Side-chain changes in a minibinder against kinesin light chain

The starting design is an 86-residue helical minibinder set against a largely helical surface of kinesin light chain from Triparma. The target sequence may be a single domain of that protein.

Target: MGYNELRSCKGKRGRVRNRLHVREAFGEENVVTLNTLNQLGCRLQENGELEESRKVKERCLAGQERVLGEDHKDTLATVMNLGAVYHELEDYEKALEYYERALKGYEKTLGRTHPSTLDTVMNIATVYMDGLKDFGKAE

Starting design: QEKLLPFTSAEDRKAFAKGAKDSPEMKELVKVAKKLKKVKKKKKKAEEEEDEEELEELEEEEAELYDQLWEAYVDLQKEMIKILNQ

Here is the predicted structure of the unmutated complex.
Amino acid sequence: MGYNELRSCKGKRGRVRNRLHVREAFGEENVVTLNTLNQLGCRLQENGELEESRKVKERCLAGQERVLGEDHKDTLATVMNLGAVYHELEDYEKALEYYERALKGYEKTLGRTHPSTLDTVMNIATVYMDGLKDFGKAE
Amino acid sequence: QEKLLPFTSAEDRKAFAKGAKDSPEMKELVKVAKKLKKVKKKKKKAEEEEDEEELEELEEEEAELYDQLWEAYVDLQKEMIKILNQ
């Protein structure tokens, strides 16, 4: 998986991101490491360690974007999960930012009626329902 | 066009929420979301009680509410595009 993505980029323009930094990408944000970060982030969230969960999931997301791409199912799942963590932190503006990104990705890749797309719309609506009074006042 | 809004800045989201917080579109979205939340709670109770007939009715209601939720969200996005373009 990760090895193929690094190699597939080598044939395009010979860009530095594609051909020369297999060691760099493989050593820090390979697929195995990303799966481990994802599971750790979820575990921290379940234990109520929301800020640490957020940090781990953001690191995971950055690696997934580089290795898998922005619209990959695992990337979008992490975006969705970050929305939930920010929602639990009562950072409603950040929760909306991540949920709206996930929604656009899910609609594009899975379509309007897919459960992932619908769950994301419900999550967005719930953020508005929970935080409506805080919008416009926190300024 | 029925596309969702592109990703926007935190400043645009604040202006969006501030400009729309009392709008009919926001009120409808919240209203549908509250109904949907209530249905989901009733579904969990019906599952615990193993009331299959009630569960089927609630699943039908949930599906209709998700359609309404989507439409309300699209309407809200259209209103926000107008506000942000002012």
């Amino acid at each position: 998986m990760g090895y193929n993505e690094l190699r597939s980029c080598k044939g395009k323009r010979g860009r530095v991101r594609n051909r020369l930094h297999v060691r760099e990408a493989f050593g820090e944000e390979n697929v195995v490491t990303l799966n481990t970060l994802n599971q750790l982030g979820c575990r921290l969230q379940e234990n109520g360690e929301l800020e640490e969960s957020r940090k781990v999931k953001e690191r995971c997301l950055a690696g997934q974007e580089r290795v898998l791409g922005e619209d990959h199912k695992d990337t979008l799942a992490t975006v969705m999960n970050l929305g939930a963590v920010y929602h639990e932190l009562e950072d409603y503006e950040k929760a909306l930012e991540y949920y709206e990104r996930a929604l656009k990705g899910y609609e594009k890749t899975l379509g309007r009626t897919h459960p992932s797309t619908l769950d994301t719309v419900m999550n967005i609506a719930t953020v508005y329902m929970d935080g409506l009074k805080d919008f416009g006042k926190a300024e | 066009q029925e596309k969702l809004l592109p990703f926007t800045s935190a400043e645009d989201r604040k202006a969006f929420a501030k400009g729309a917080k009392d709008s009919p579109e926001m009120k409808e979205l919240v209203k549908v979301a509250k109904k949907l939340k209530k249905v989901k709670k009733k579904k969990k109770k019906a599952e615990e009680e193993e009331d299959e007939e009630e569960l089927e009715e609630l699943e039908e209601e949930e599906a209709e509410l998700y359609d309404q939720l989507w439409e309300a969200y699209v309407d809200l996005q259209k209103e926000m595009i107008k506000i942000l373009n002012q």

The binder's first helix forms salt bridges with target Glu93 and Glu100 and reaches Tyr128 and Phe135. Its second helix covers target Met122, Ala125 and Met129, while its third meets target Leu103, Arg112 and Val121.

All structures and binding effects here are inferred by computation, not observed. Each variant is made from, and compared with, the reference, meaning the best design so far. Changes are always in the binder, and residues numbered above 86 are the target's.

1. Leu4→Ile, Lys14→Asn, Leu29→His and Tyr66→Phe together give a large predicted loss of affinity. Position 4, in the opening loop, lets go of target Leu103, and position 14 loses its salt bridge to Glu93. His29 still meets target Ala125 but brings a polar ring to a nonpolar spot. Any of these could contribute, and the starting design remains the reference.

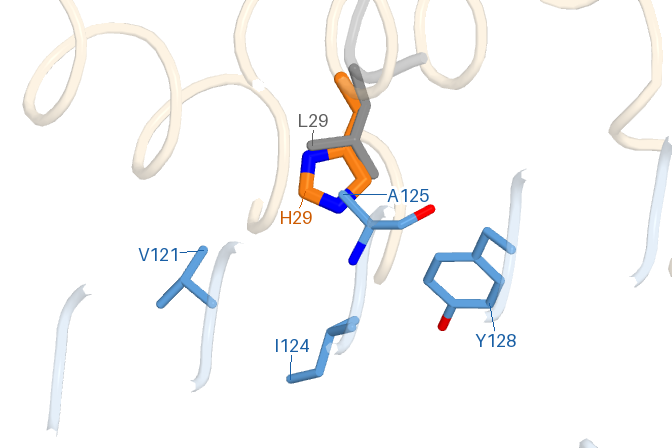
Leu29→His, with the old side chain gray, the new one orange, and target Val121, Ile124, Ala125 and Tyr128 blue. Throughout, dashed lines are the polar contacts of just the one model drawn; only those that persist from model to model count as bonds in the text.

2. Leu36→Ile, in the second helix, is expected to enhance affinity. Both side chains rest against target Met122, and binder Leu76 gains contact with Tyr128. Branching closer to the backbone may improve the fit, though the contacts do not settle this. This variant becomes the reference.

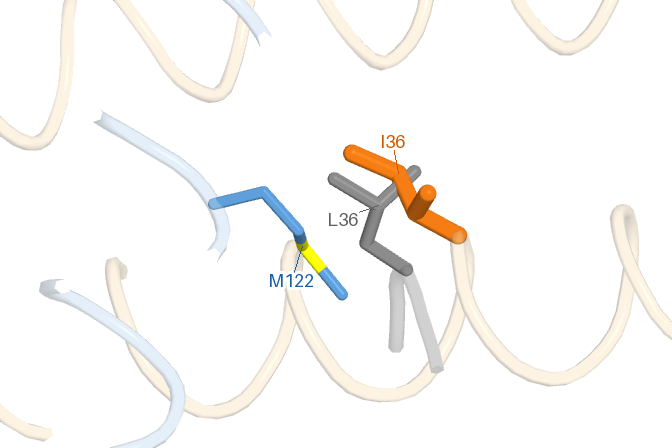
Leu36→Ile beside target Met122.

3. With Gln1→Glu, Pro6→Val and Leu69→Ala, the design is predicted to bind much worse. Leu69, in the third helix, covers target Val121 and Met122, whereas alanine only grazes Val121. Position 1 stays free and Val6 gains target Glu100 and Lys104, so a hollow at 69 is the likeliest cause.

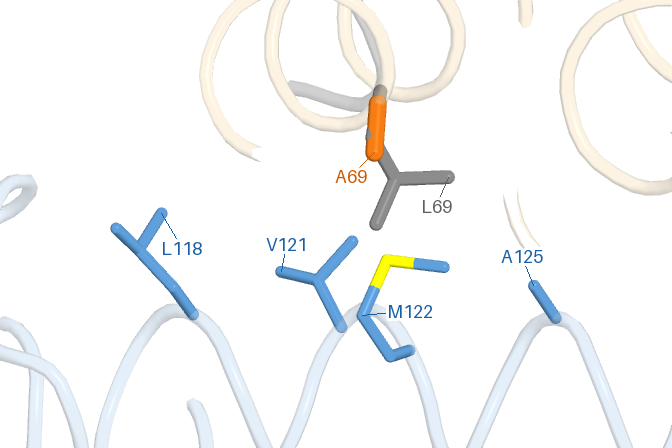
Leu69→Ala among target Leu118, Val121, Met122 and Ala125.

4. Glu11→Asp leaves predicted affinity about the same. Neither acid makes lasting contact with the target from this first-helix position, and the reference keeps Glu11.

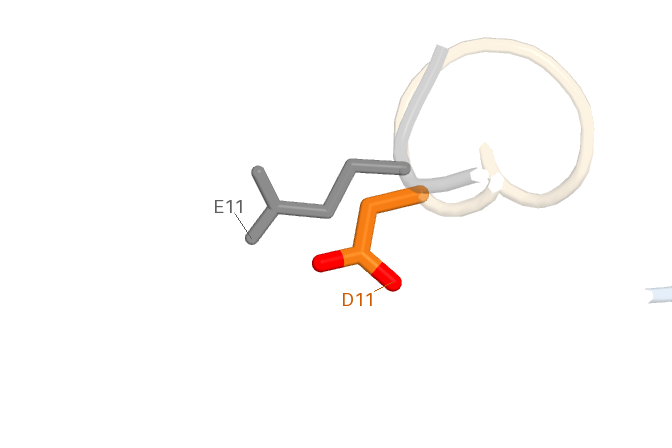
Glu11→Asp, with no target residue near enough to draw.

5. Leu4→Asn, Arg13→Leu, Leu29→Tyr and Tyr66→His are expected to reduce affinity sharply. The binder adopts a different pose, with positions 4, 29 and 66 off the target. Position 13 trades its salt bridge with target Glu100 for contact with Leu103, Glu107 and Arg112. So broad a rearrangement cannot be traced to one change.

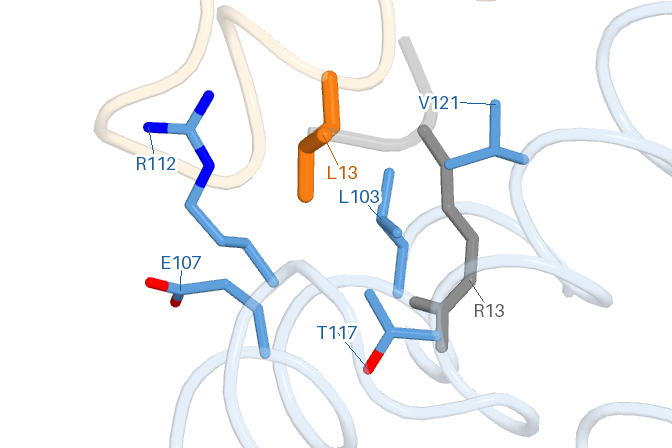
Arg13→Leu near target Leu103, Glu107, Arg112, Thr117 and Val121, with the reference overlaid on the variant's pose.

6. Lys14→Arg, in the first helix, makes little difference to predicted affinity. Arginine keeps the contact with target Glu93, forms a salt bridge to it and reaches Ala138. Competition from water may limit the value of that pairing. Lys14 stays.

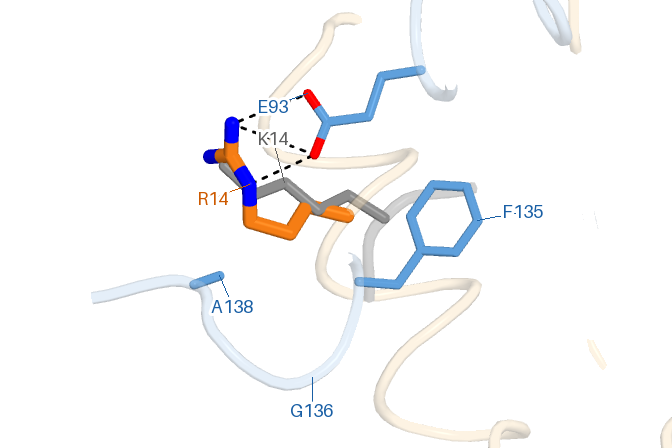
Lys14→Arg with target Glu93, Phe135, Gly136 and Ala138.

7. A variant with Lys3→Val, Phe7→Asn and Ala10→Gln is predicted to bind about as well as the reference. Position 3 remains free, position 7 leaves target Glu100 to skim Lys104, and Gln10 hydrogen-bonds to Glu93. These effects may be small or may cancel, and none of the changes is kept.

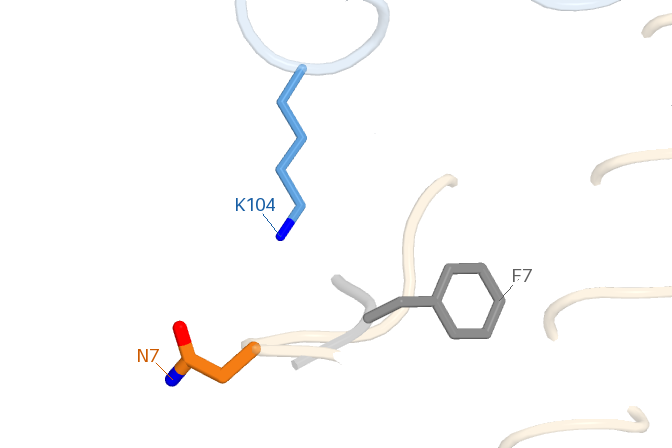
Phe7→Asn near target Lys104, with the reference overlaid on the variant's pose.

8. Ala17→Asp, Leu29→Phe, Lys37→Met and Tyr66→Gly bring a predicted gain. In the second helix, Phe29 extends beyond target Ala125 to Val121, Ile124 and Tyr128, while uncharged Met37 keeps Met122 and Met129 and adds Thr126. Asp17 and Gly66 nearly release target Phe135 and Leu118, respectively. Fuller coverage of the nonpolar patch plausibly outweighs those losses, although no change is isolated. All four enter the reference.

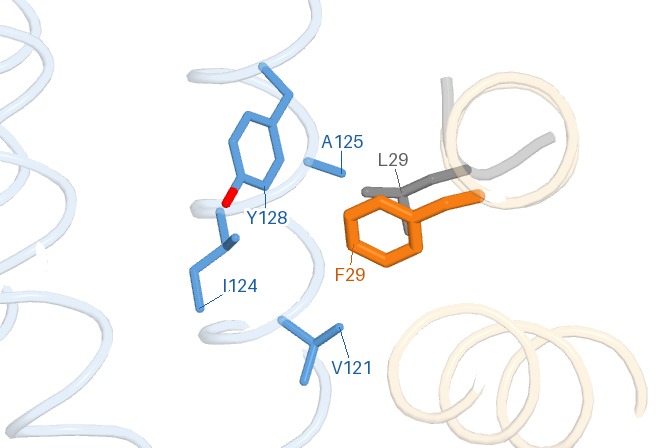
Leu29→Phe against target Val121, Ile124, Ala125 and Tyr128.

9. For Ala33→Trp, in the second helix, the predicted loss is large. Alanine touches target Met122; tryptophan also hydrogen-bonds to its backbone and spreads over Ala125, Thr126 and Met129, while binder Met37 loses Met129. Despite the added contacts, the ring probably crowds a closely fitted seam.

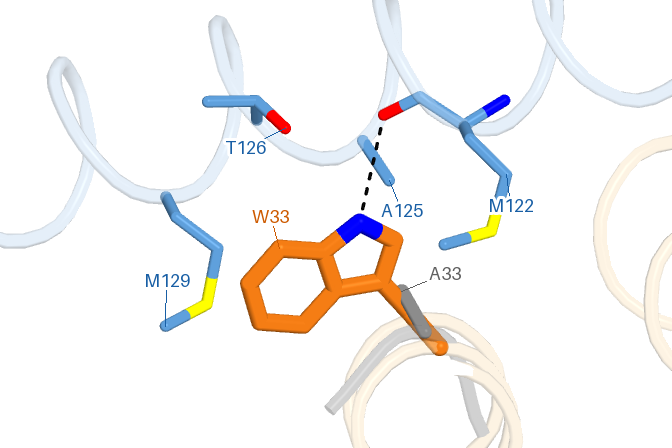
Ala33→Trp with target Met122, Ala125, Thr126 and Met129.

10. With Gln1→Ser, Phe7→Ile and Val30→Leu, the design is predicted to bind better. Positions 1 and 7 have little or no target contact before or after, but the longer Leu30 adds target Ala125 to Met129, making it the likeliest contributor. Binder Leu4 also gains Leu103, and binder Asp12 hydrogen-bonds to Tyr128. All three changes carry forward.

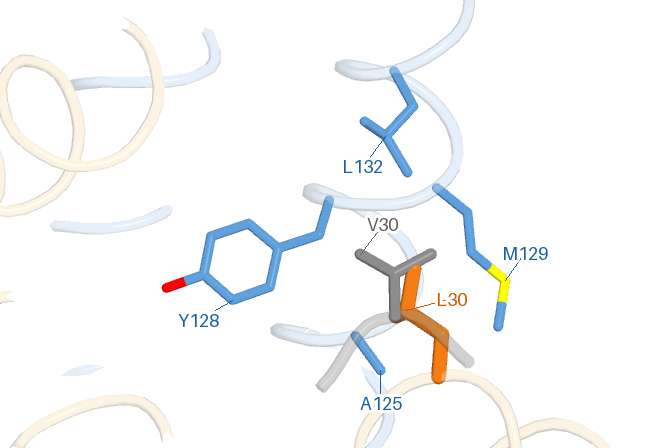
Val30→Leu near target Ala125, Tyr128, Met129 and Leu132.

11. Leu4→Glu, Phe16→Leu, Met37→Trp and Gly66→Lys are expected to reduce affinity. Glu4 leaves target Leu103 and Glu107, and the smaller Leu16, in the first helix, keeps Tyr128 and Phe135 but loses Gly131 and Leu132. Wider contact from Trp37, and Lys66 settling on target Leu118, apparently do not compensate.

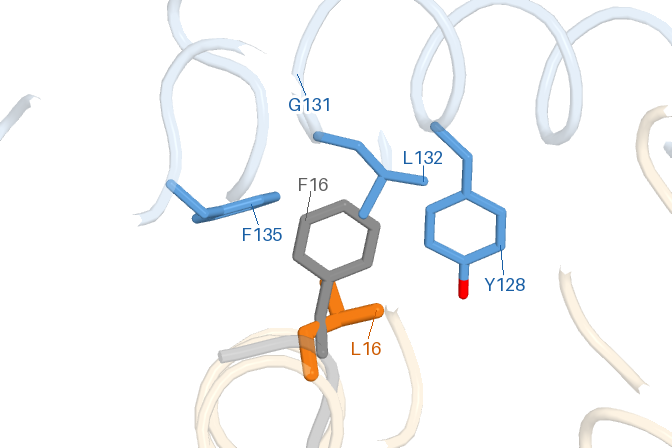
Phe16→Leu among target Tyr128, Gly131, Leu132 and Phe135.

12. Trp70→Lys, in the third helix, produces a predicted loss. Tryptophan spans target Leu103, Glu107, Arg112, Thr117 and Val121, whereas lysine holds only Arg112, with a hydrogen bond to its backbone. The neighbouring salt bridge from binder Asp67 also goes. A slender, charged chain seems unable to replace the broad ring.

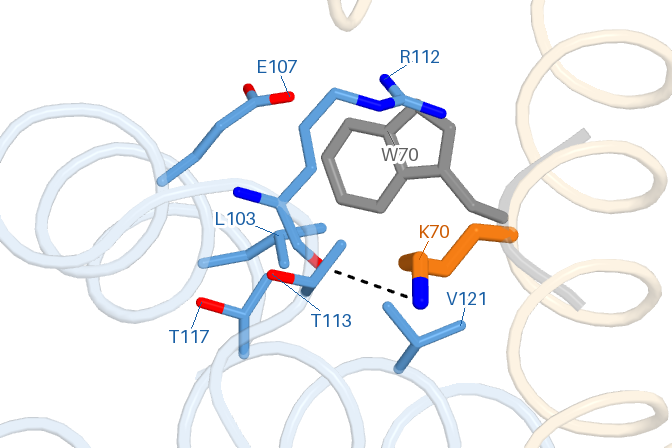
Trp70→Lys with target Leu103, Glu107, Arg112, Thr113, Thr117 and Val121.

13. Combining Leu30→Ile, Ala33→Glu, Met37→Tyr and Leu69→Met gives a steep predicted loss. In the reference these positions cover target Val121, Met122, Ala125 and Met129, but the variant cannot be placed reliably. Burying a charge at 33 is one possible cause.

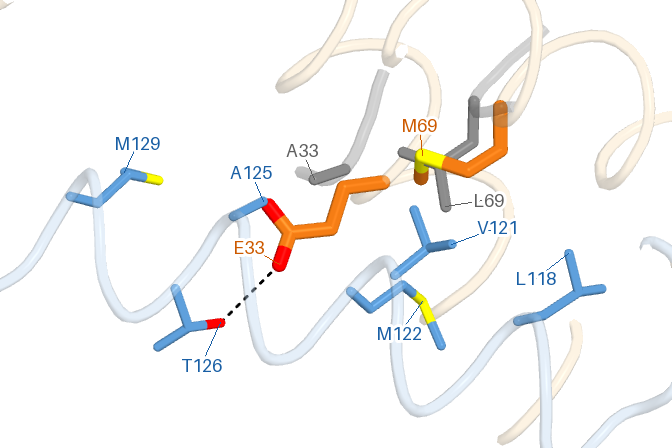
Leu69→Met and Ala33→Glu with target Leu118, Val121, Met122, Ala125, Thr126 and Met129.

14. After Asp67→Val, in the third helix, predicted affinity is essentially unchanged. The salt bridge to target Arg112 gives way to a glancing contact with Thr113, suggesting that the bridge contributes little. The reference retains Asp67.

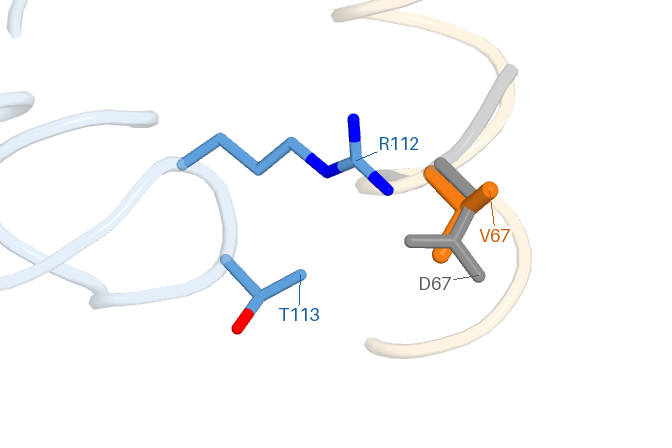
Asp67→Val beside target Arg112 and Thr113.

15. Leu30→Ile, Asp67→Trp and Trp70→Asp are expected to reduce affinity greatly. The variant's position is too uncertain to assign contacts. Removing the ring that covers target Leu103 and Val121 is a plausible cause, in line with variant 12.

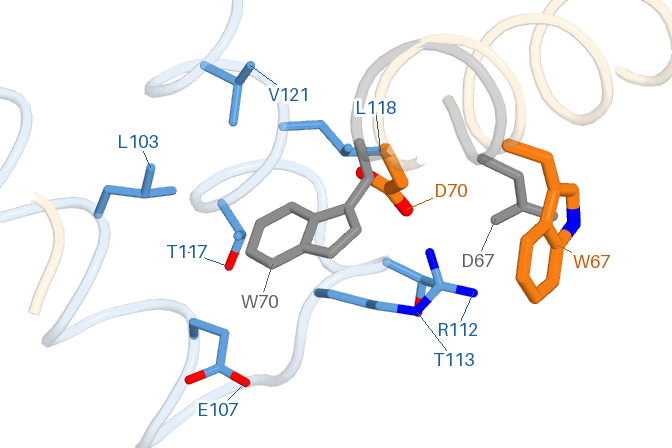
Trp70→Asp and Asp67→Trp overlaid on the reference pose, near target Leu103, Glu107, Arg112 and Val121.

16. With Ala10→Tyr, Leu30→Trp, Trp70→Gln and Tyr73→Ile, the design is predicted to bind far worse. No dependable arrangement emerges, so any explanation is tentative. The third helix loses the aromatic rings that lie against target Leu103 and Val121, and Trp30 may be too bulky beside Ala125 and Met129.

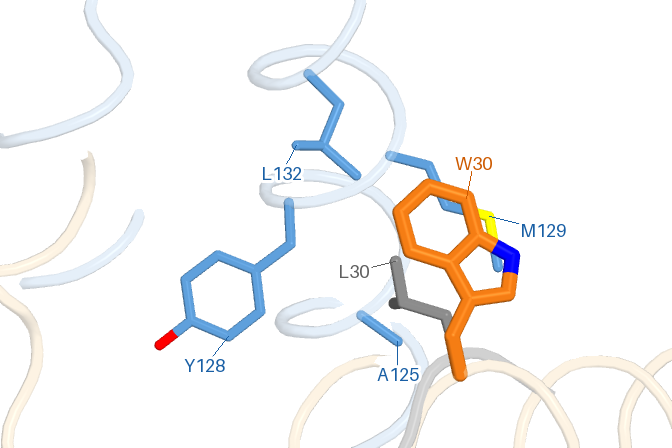
Leu30→Trp overlaid on the reference pose, near target Ala125, Tyr128, Met129 and Leu132.

17. Asp12→Trp, Lys21→Arg and Gly66→Thr lead to a predicted loss. Trp12, in the first helix, removes a like charge near target Glu100, keeps the hydrogen bond to Tyr128 and adds Tyr92, Glu93 and Phe135. Arg21 still meets target Leu132, and Thr66 rests on Leu118. Binder Ser9 loses Leu96, and binder Lys40 and Asp67 lose their salt bridges, but the contacts do not clearly explain the result.

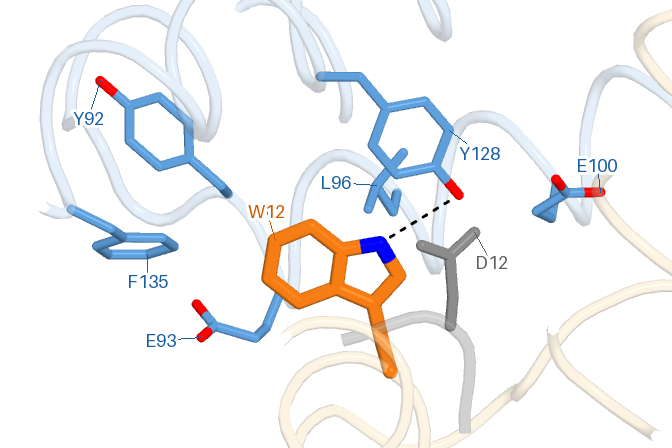
Asp12→Trp among target Tyr92, Glu93, Leu96, Glu100, Tyr128 and Phe135.

The best design overall is variant 10, which has a confidently modelled interface and is predicted to bind far better than the start. It carries Gln1→Ser, Phe7→Ile, Ala17→Asp, Leu29→Phe, Val30→Leu, Leu36→Ile, Lys37→Met and Tyr66→Gly.

Final design: SEKLLPITSAEDRKAFDKGAKDSPEMKEFLKVAKKIMKVKKKKKKAEEEEDEEELEELEEEEAELGDQLWEAYVDLQKEMIKILNQ

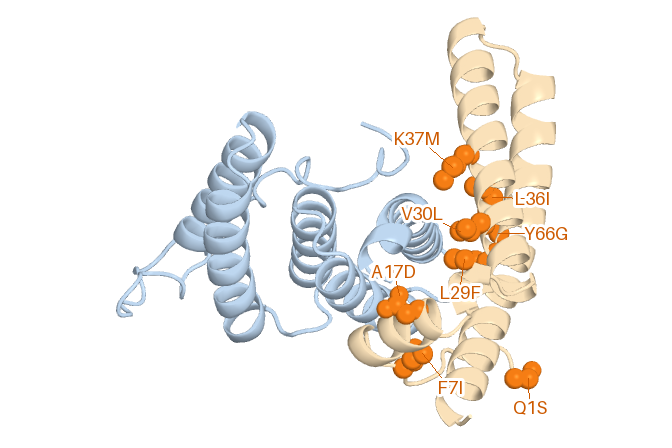
The final complex, with the target pale blue, the binder pale orange and side chains that differ from the start as orange spheres.

The predictions favor a closely fitted nonpolar face over target Val121, Met122, Ala125, Tyr128 and Met129. The binder's second helix supplies it with aromatic Phe29, aliphatic Leu30 and Ile36, flexible Met37 and small Ala33, though only positions 33 and 36 are tested alone. On the third helix, the predictions favor the broad ring of Trp70 and, judging from combined changes, hydrophobic Leu69 and aromatic Tyr73. Similarly indirect evidence supports Leu4 against target Leu103, and Phe16 against Leu132 and Phe135.

The charged binder positions 11, 14 and 67 tolerate the single changes tried, and extra contacts alone do not ensure a predicted gain. The changes to avoid are bulk at 33, loss of the ring at 70 and, less certainly, shrinking 69 or placing polar groups against the target's nonpolar patch.